The binder, an antibody Fv, covers a surface of a Desulfobulbaceae DUF4242 domain-containing protein where strands and acidic loops surround an exposed tryptophan. All structures and binding effects described here are computed estimates that still need experimental testing.

Target sequence: MAEEKIRFLPYEQAAELVAAIQEEEDIDNPDRHILTVYNHEDRAICWFDFDEVMHDAGITGMSEASRQTVTDYVLHRIPDWVQGK

Starting design: VH: QVQLQESGPGLVKPSETLSLTCTVSGYSISSGNSWGWIRQPPGKGLEWIGSIIRSGRTYYNPSLKTRVTISVDTSKNQFSLKLSSVTAADTAVYYCARLPRHASGPNGGPPRARDIWGQGTMVTVSS VL: QSALTQPPSASGSPGQSVTISCTGTSSDIGGYNYVSWYQQHPGKAPKLMIYEVSGRPSGVPDRFSGSKSGNTASLTVSGLQAEDEADYYCSSLAGGNIYVFGGGTKLTVL

A model of the two together, with the target as the first chain:
């Protein structure tokens, strides 16, 4: 995926910045889903491919039990460049 | 295939309420971040009227906020504009749009910020 | 509502470059990286040409570029073609999820 160095926010900073992680239809391909990350001002700050997150987190399907795993996965991977948004 | 289409009366009398609906097809309105109304008086520039976001919150142009209500009906995949107490100054083409809220992927991947606008509908305020 | 300031017109000959400015304040252009540029041909809805100051949507030619410095954003159209003749509007987030547009610039290709 990344061939360049991406710096991620420390988990605690990401947890304070992020207000919501929402599964949404991809506007460019609505048959696929994305996870859109929102800050406390309801601005979309980044997104993740839904299927890629499921695969990388070792989850076969979204459930209540797996939502915390997804949240932790995403919060460890919030790029530091989102802070200029 | 994602489309927005405005509907509503093209003629409104002064002092009455302008009422428009935007129908979204090919995409869930609940997935969108910001749904807005923009108008353009004949021969003039674009003016943002207001937006409704995924949480249901609304944001309005301060110059219009006392007269504007934007609402969403998720069961019909629609959002609506009401503008009260209209005058001739409210004559314009009215657009509904998915306004871009630019968010890139973690390594700078393409943002999901594709704009989608309706064709626009002319509303004339005249007695 | 305070609008962003654009020149009312701009012009250039085919093949030349033209830059359109959009000046705001520290509360909009200067405070956020949420500047967009829209192209509008007569009778048509606006089309997004630039997002987040300098990003270009798929299908927009790379001769359209955007930048900002301080409270001023710029759209540069290089290699001008006749089809670029249109009205151009900038927009920006202005705090509290408020959006503002510039007054528009009519670009003429001579």

Binder residues are marked HC (heavy chain) or LC (light chain) and numbered sequentially along each chain; unmarked residues are the target's. Each variant is compared with its parent, the best design up to that point.

Once HC S104R is introduced in CDR-H3, the predicted interaction strengthens. Like serine, arginine forms a backbone hydrogen bond with W47 and packs against W81. Nearby, HC R101 gains contacts with T36, and HC R112 with D28. The benefit may be indirect, or may reflect added positive charge facing an acidic target. This variant becomes the parent.

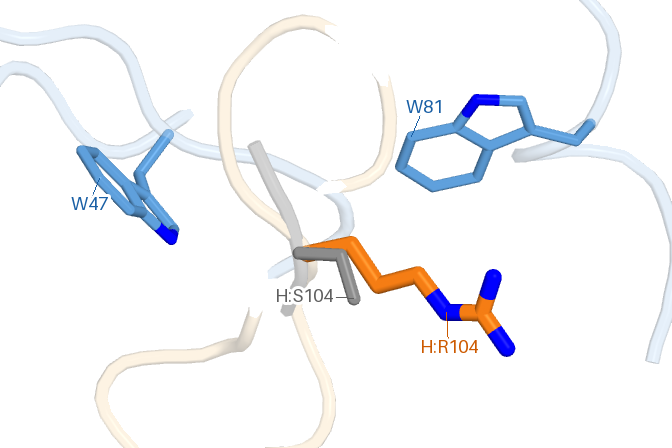
HC S104R is shown beside W47 and W81, with the old side chain gray, the new one orange and target residues blue. In every panel, a dashed line is a polar contact in that particular model; a bond that most other predictions lack is treated as absent in the text.

The HC S55R change in CDR-H2 hurts predicted binding. Serine only grazes D42, whereas arginine forms a salt bridge with it, and HC R54 gains a hydrogen bond to Q22. However, HC S28, HC S30 and HC S31 lose hydrogen bonds to E25 and Q22, which probably outweighs these gains.

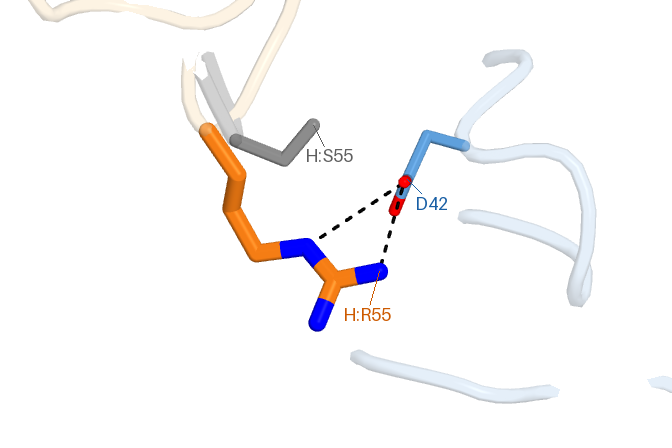
HC S55R is shown with D42.

Pairing LC N33Y in CDR-L1 with LC A94D in CDR-L3 gives a binder predicted to be far looser than the parent. The asparagine only brushes K85, and the alanine has no stable contact. The variant cannot be placed reliably on the target, so neither substitution can be singled out.

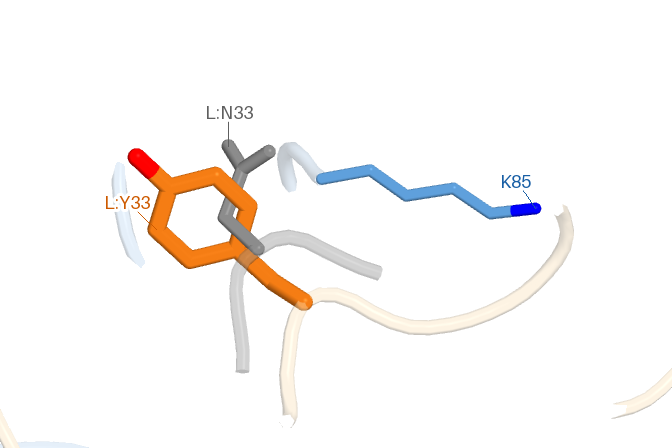
LC N33Y is shown with K85.

For the HC P110L variant in CDR-H3, the modelled interface binds worse. The proline backbone hydrogen-bonds to W47, while leucine makes no lasting contact. HC R112 also loses its salt bridge with D28, and HC S30 its bond to Q22. Proline's rigidity may help shape this long loop.

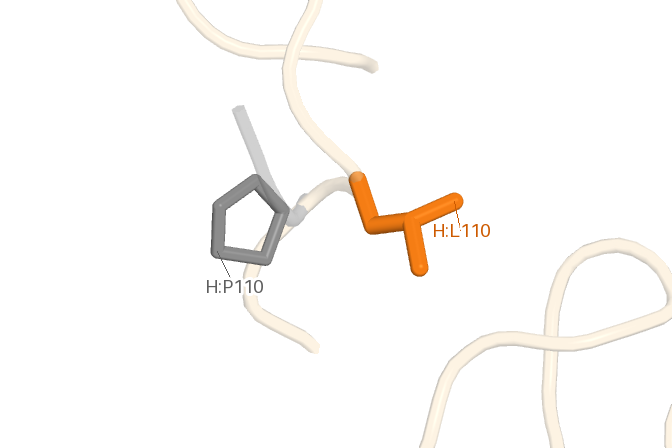
HC P110L is shown with no target residue close enough to draw.

With HC R104K and HC R114Q in CDR-H3, the binder is predicted to underperform the parent. Lysine keeps the W47 and W81 contacts, and glutamine packs against I27, which the arginine only skims. HC R112 loses its salt bridge with D28, a plausible cost that cannot be assigned to either substitution.

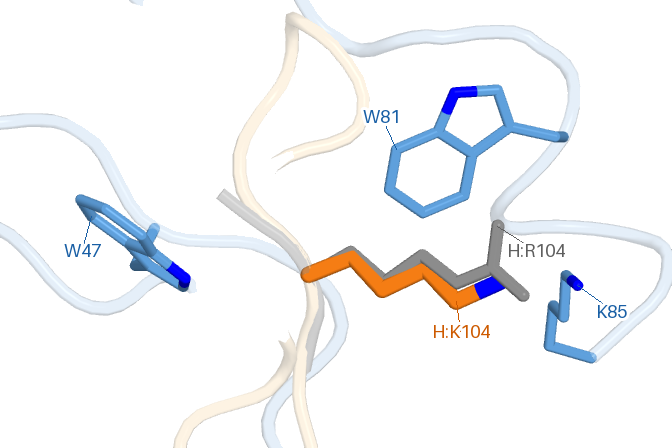
HC R104K is shown with W47, W81 and K85.

Once HC Y27K is introduced in CDR-H1, the predicted interaction weakens sharply. Tyrosine hydrogen-bonds to the E25 backbone and packs against E25 and I27. With lysine, no dependable binding arrangement emerges. Despite the acidic surroundings, positive charge appears a poor replacement for the ring and its hydroxyl.

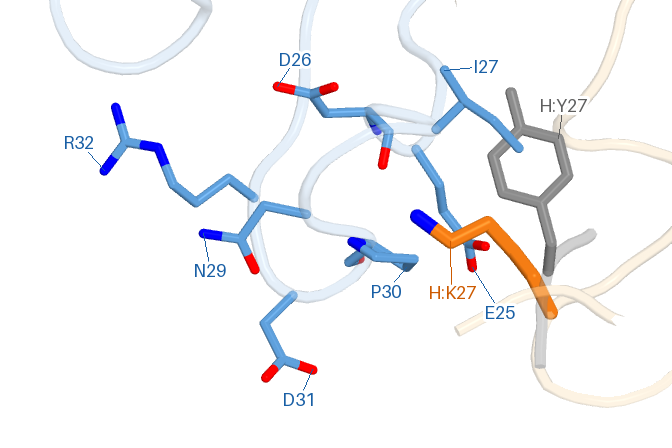
HC Y27K, laid onto the parent's pose, is shown with E25, D26, I27 and neighbouring target residues.

The HC N107A change in CDR-H3 lowers predicted affinity. Asparagine rests against I6, which the shorter alanine hardly reaches. Side-chain reach appears to matter more here than nonpolar character.

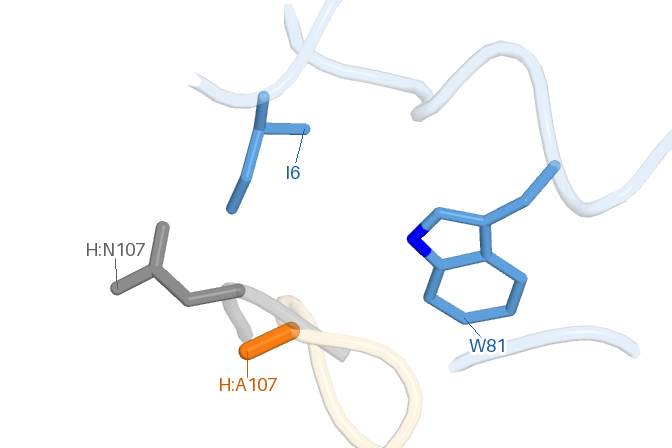
HC N107A is shown with I6 and W81.

HC I116Y, at the end of CDR-H3, gives a binder likely looser than the parent. Tyrosine preserves the packing against I27 and adds a hydrogen bond to D28. Yet HC S30 and HC P110 lose their bonds to Q22 and W47, and HC R101 stops packing against T36, suggesting that the larger ring shifts the fit.

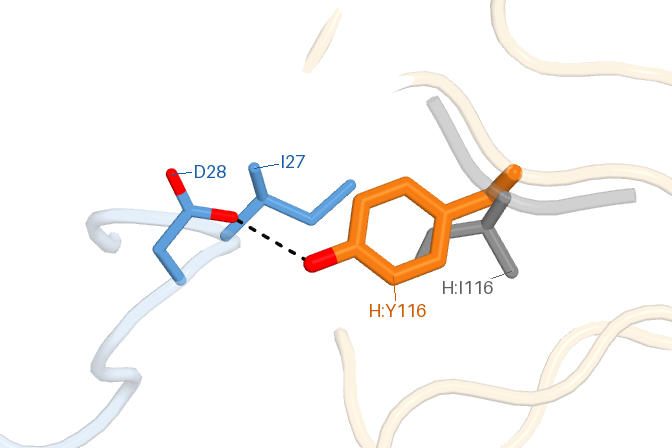
HC I116Y is shown with I27 and D28.

For the variant combining HC R101N and HC G105H in CDR-H3, the modelled interface binds better. Asparagine gives up arginine's salt bridge with E24 and contacts with T36, and only grazes A44. Histidine packs against W47, which glycine scarcely meets. HC P106 gains a backbone hydrogen bond to W81, while HC P110 loses its bond to W47. Closer engagement of the tryptophans may offset the losses, although neither substitution is tested alone. Both pass into the new parent.

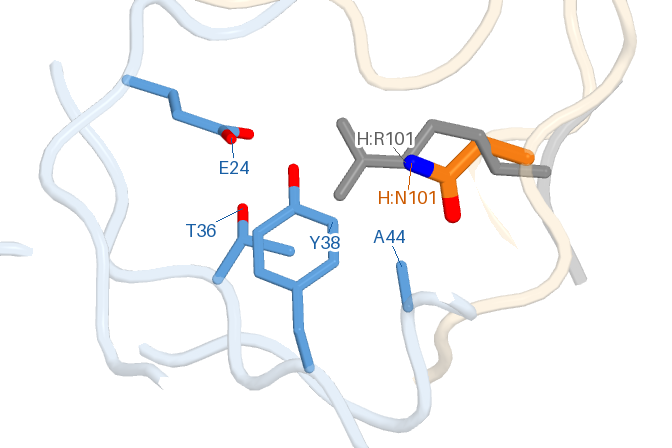
HC R101N is shown with E24, T36, Y38 and A44.

With HC R104P in place, the binder is expected to fall short of the parent. Proline retains the W47 backbone bond and W81 packing, and removes a positive charge near K85. HC R114 even gains a salt bridge with D28. These contacts do not explain the decline.

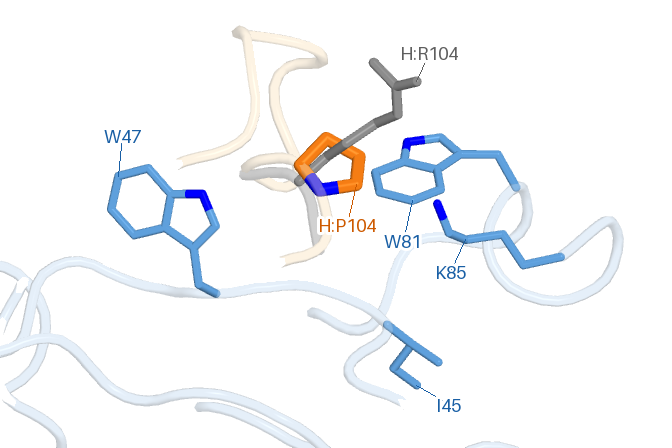
HC R104P is shown with I45, W47, W81 and K85.

Once HC R112K is introduced in CDR-H3, the computed interaction strengthens. Lysine keeps the salt bridges with D26 and D28 and the packing against W47. It packs against I27 instead of D26, and HC R114 also settles against I27. Arginine's close approach to the positive R32 disappears, so lysine may serve the acidic loop with less repulsion. This variant is the new parent.

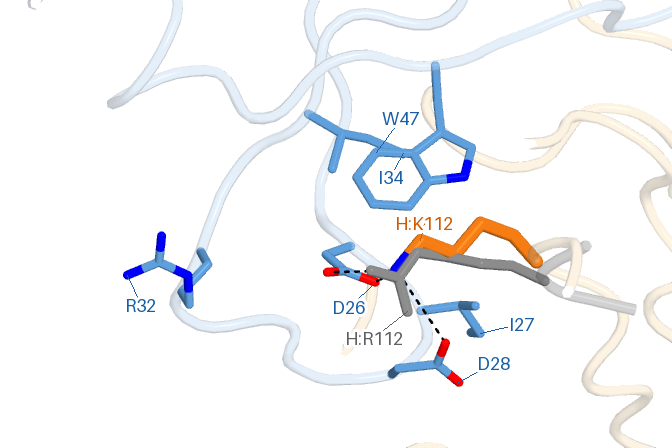
HC R112K is shown with D26, I27, D28, R32, I34 and W47.

Together, HC G56R and HC R57H in CDR-H2 help predicted binding. HC position 56 has no consistent contact before or after. At HC position 57, histidine replaces a salt bridge to D42 with a hydrogen bond and packing. Elsewhere, HC R104 no longer sits close to the like-charged K85, though HC H102 loses a backbone bond to that residue. A closer fit at D42 or reduced repulsion could contribute, but the substitutions' effects are not separated. Both are carried forward.

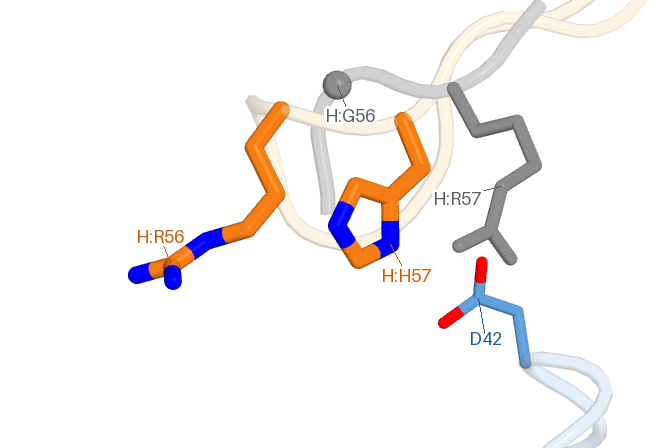
HC R57H and HC G56R are shown with D42.

HC A103L in CDR-H3 yields a binder predicted to be looser than the parent. Alanine lies against A44, I45 and C46; leucine trades I45 for T36 and W47. HC G32 and HC R54 lose hydrogen bonds to Y38 and Q22. Although packing increases elsewhere, the extra bulk may push neighbouring loops out of position.

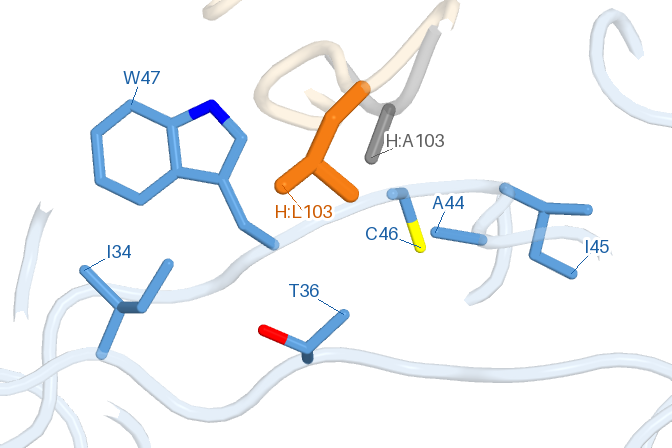
HC A103L is shown with I34, T36 and the stretch from A44 to W47.

For the HC R104E variant, the interface is predicted to bind worse. Glutamate keeps the W47 and W81 contacts, and HC P110 regains its bond to W47. Negative charge may be unwelcome on this acidic target. Every residue tried here makes the same two contacts, however, so the preference for arginine remains partly unexplained.

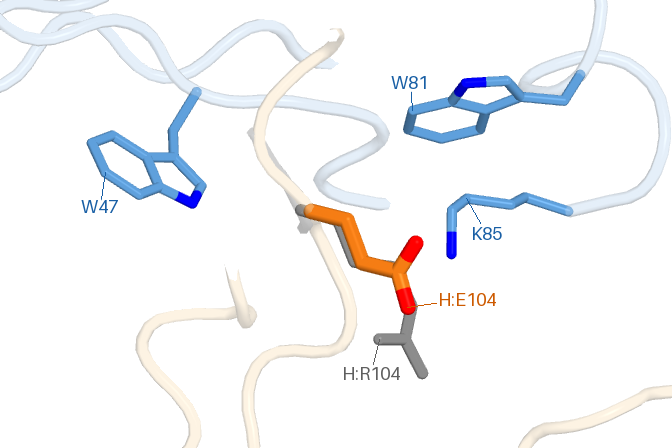
HC R104E is shown with W47, W81 and K85.

With LC G31K in CDR-L1, predicted binding roughly matches the parent's. Glycine brushes K85, and lysine finds no steady partner. HC H102 regains its backbone bond to K85 while HC R104 again approaches that positive charge, effects that may cancel. The parent is retained.

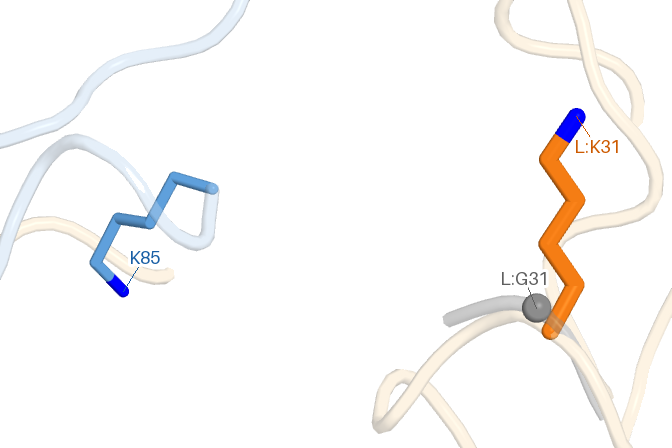
LC G31K is shown with K85.

Once LC G30N is introduced in the same loop, the predicted interaction remains essentially unaltered. A marginal contact with K85 gives way to no stable contact, consistent with a peripheral position. The parent again stands.

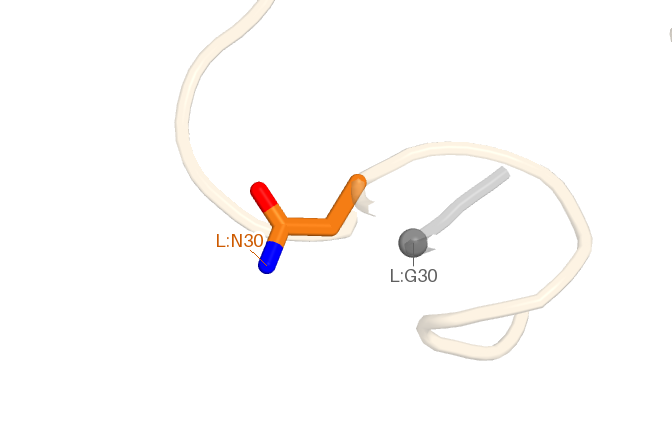
LC G30N is shown with no target residue close enough to draw.

The best design carries HC G56R, HC R57H, HC R101N, HC S104R, HC G105H and HC R112K, with an unchanged light chain. It has a confidently modelled interface and is predicted to bind far better than the starting design.

Final design: VH: QVQLQESGPGLVKPSETLSLTCTVSGYSISSGNSWGWIRQPPGKGLEWIGSIIRSRHTYYNPSLKTRVTISVDTSKNQFSLKLSSVTAADTAVYYCARLPNHARHPNGGPPKARDIWGQGTMVTVSS VL: QSALTQPPSASGSPGQSVTISCTGTSSDIGGYNYVSWYQQHPGKAPKLMIYEVSGRPSGVPDRFSGSKSGNTASLTVSGLQAEDEADYYCSSLAGGNIYVFGGGTKLTVL

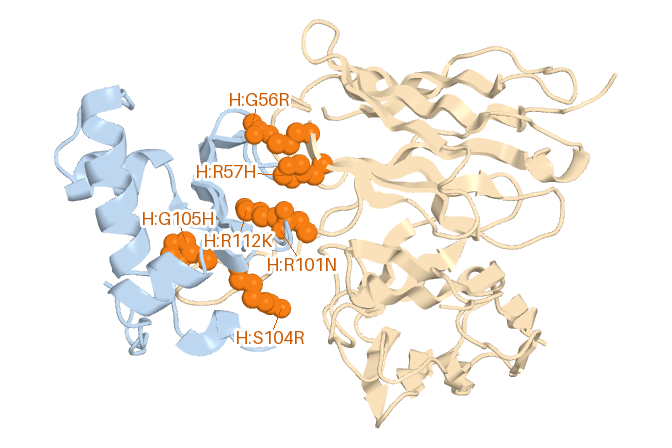
The final complex is shown with the target pale blue, the binder pale orange and the substituted side chains as orange spheres.

The predictions favor a binder whose CDR-H3 pairs with the backbone at W47 and covers W81. They prefer small alanine at HC 103, arginine at HC 104, the reach of asparagine at HC 107 and proline at HC 110. Histidine at HC 105 is favored in combination with asparagine at HC 101.

The acidic loop is best served by lysine at HC 112 bridging D26 and D28, tyrosine at HC 27 against E25 and I27, and isoleucine at HC 116. Around D42, the favored arrangement combines the HC R54 salt bridge with histidine at HC 57, tested only alongside arginine at HC 56. The light chain contacts E41, R43 and K85, but the substitutions tried at LC 30 and LC 31 add no predicted benefit.

The predictions argue against lysine at HC 27, proline or glutamate at HC 104, and the LC N33Y and LC A94D pair. They also disfavor the larger residues tried at HC 55, HC 103 and HC 116, where new contacts come with the loss of CDR-H1 hydrogen bonds.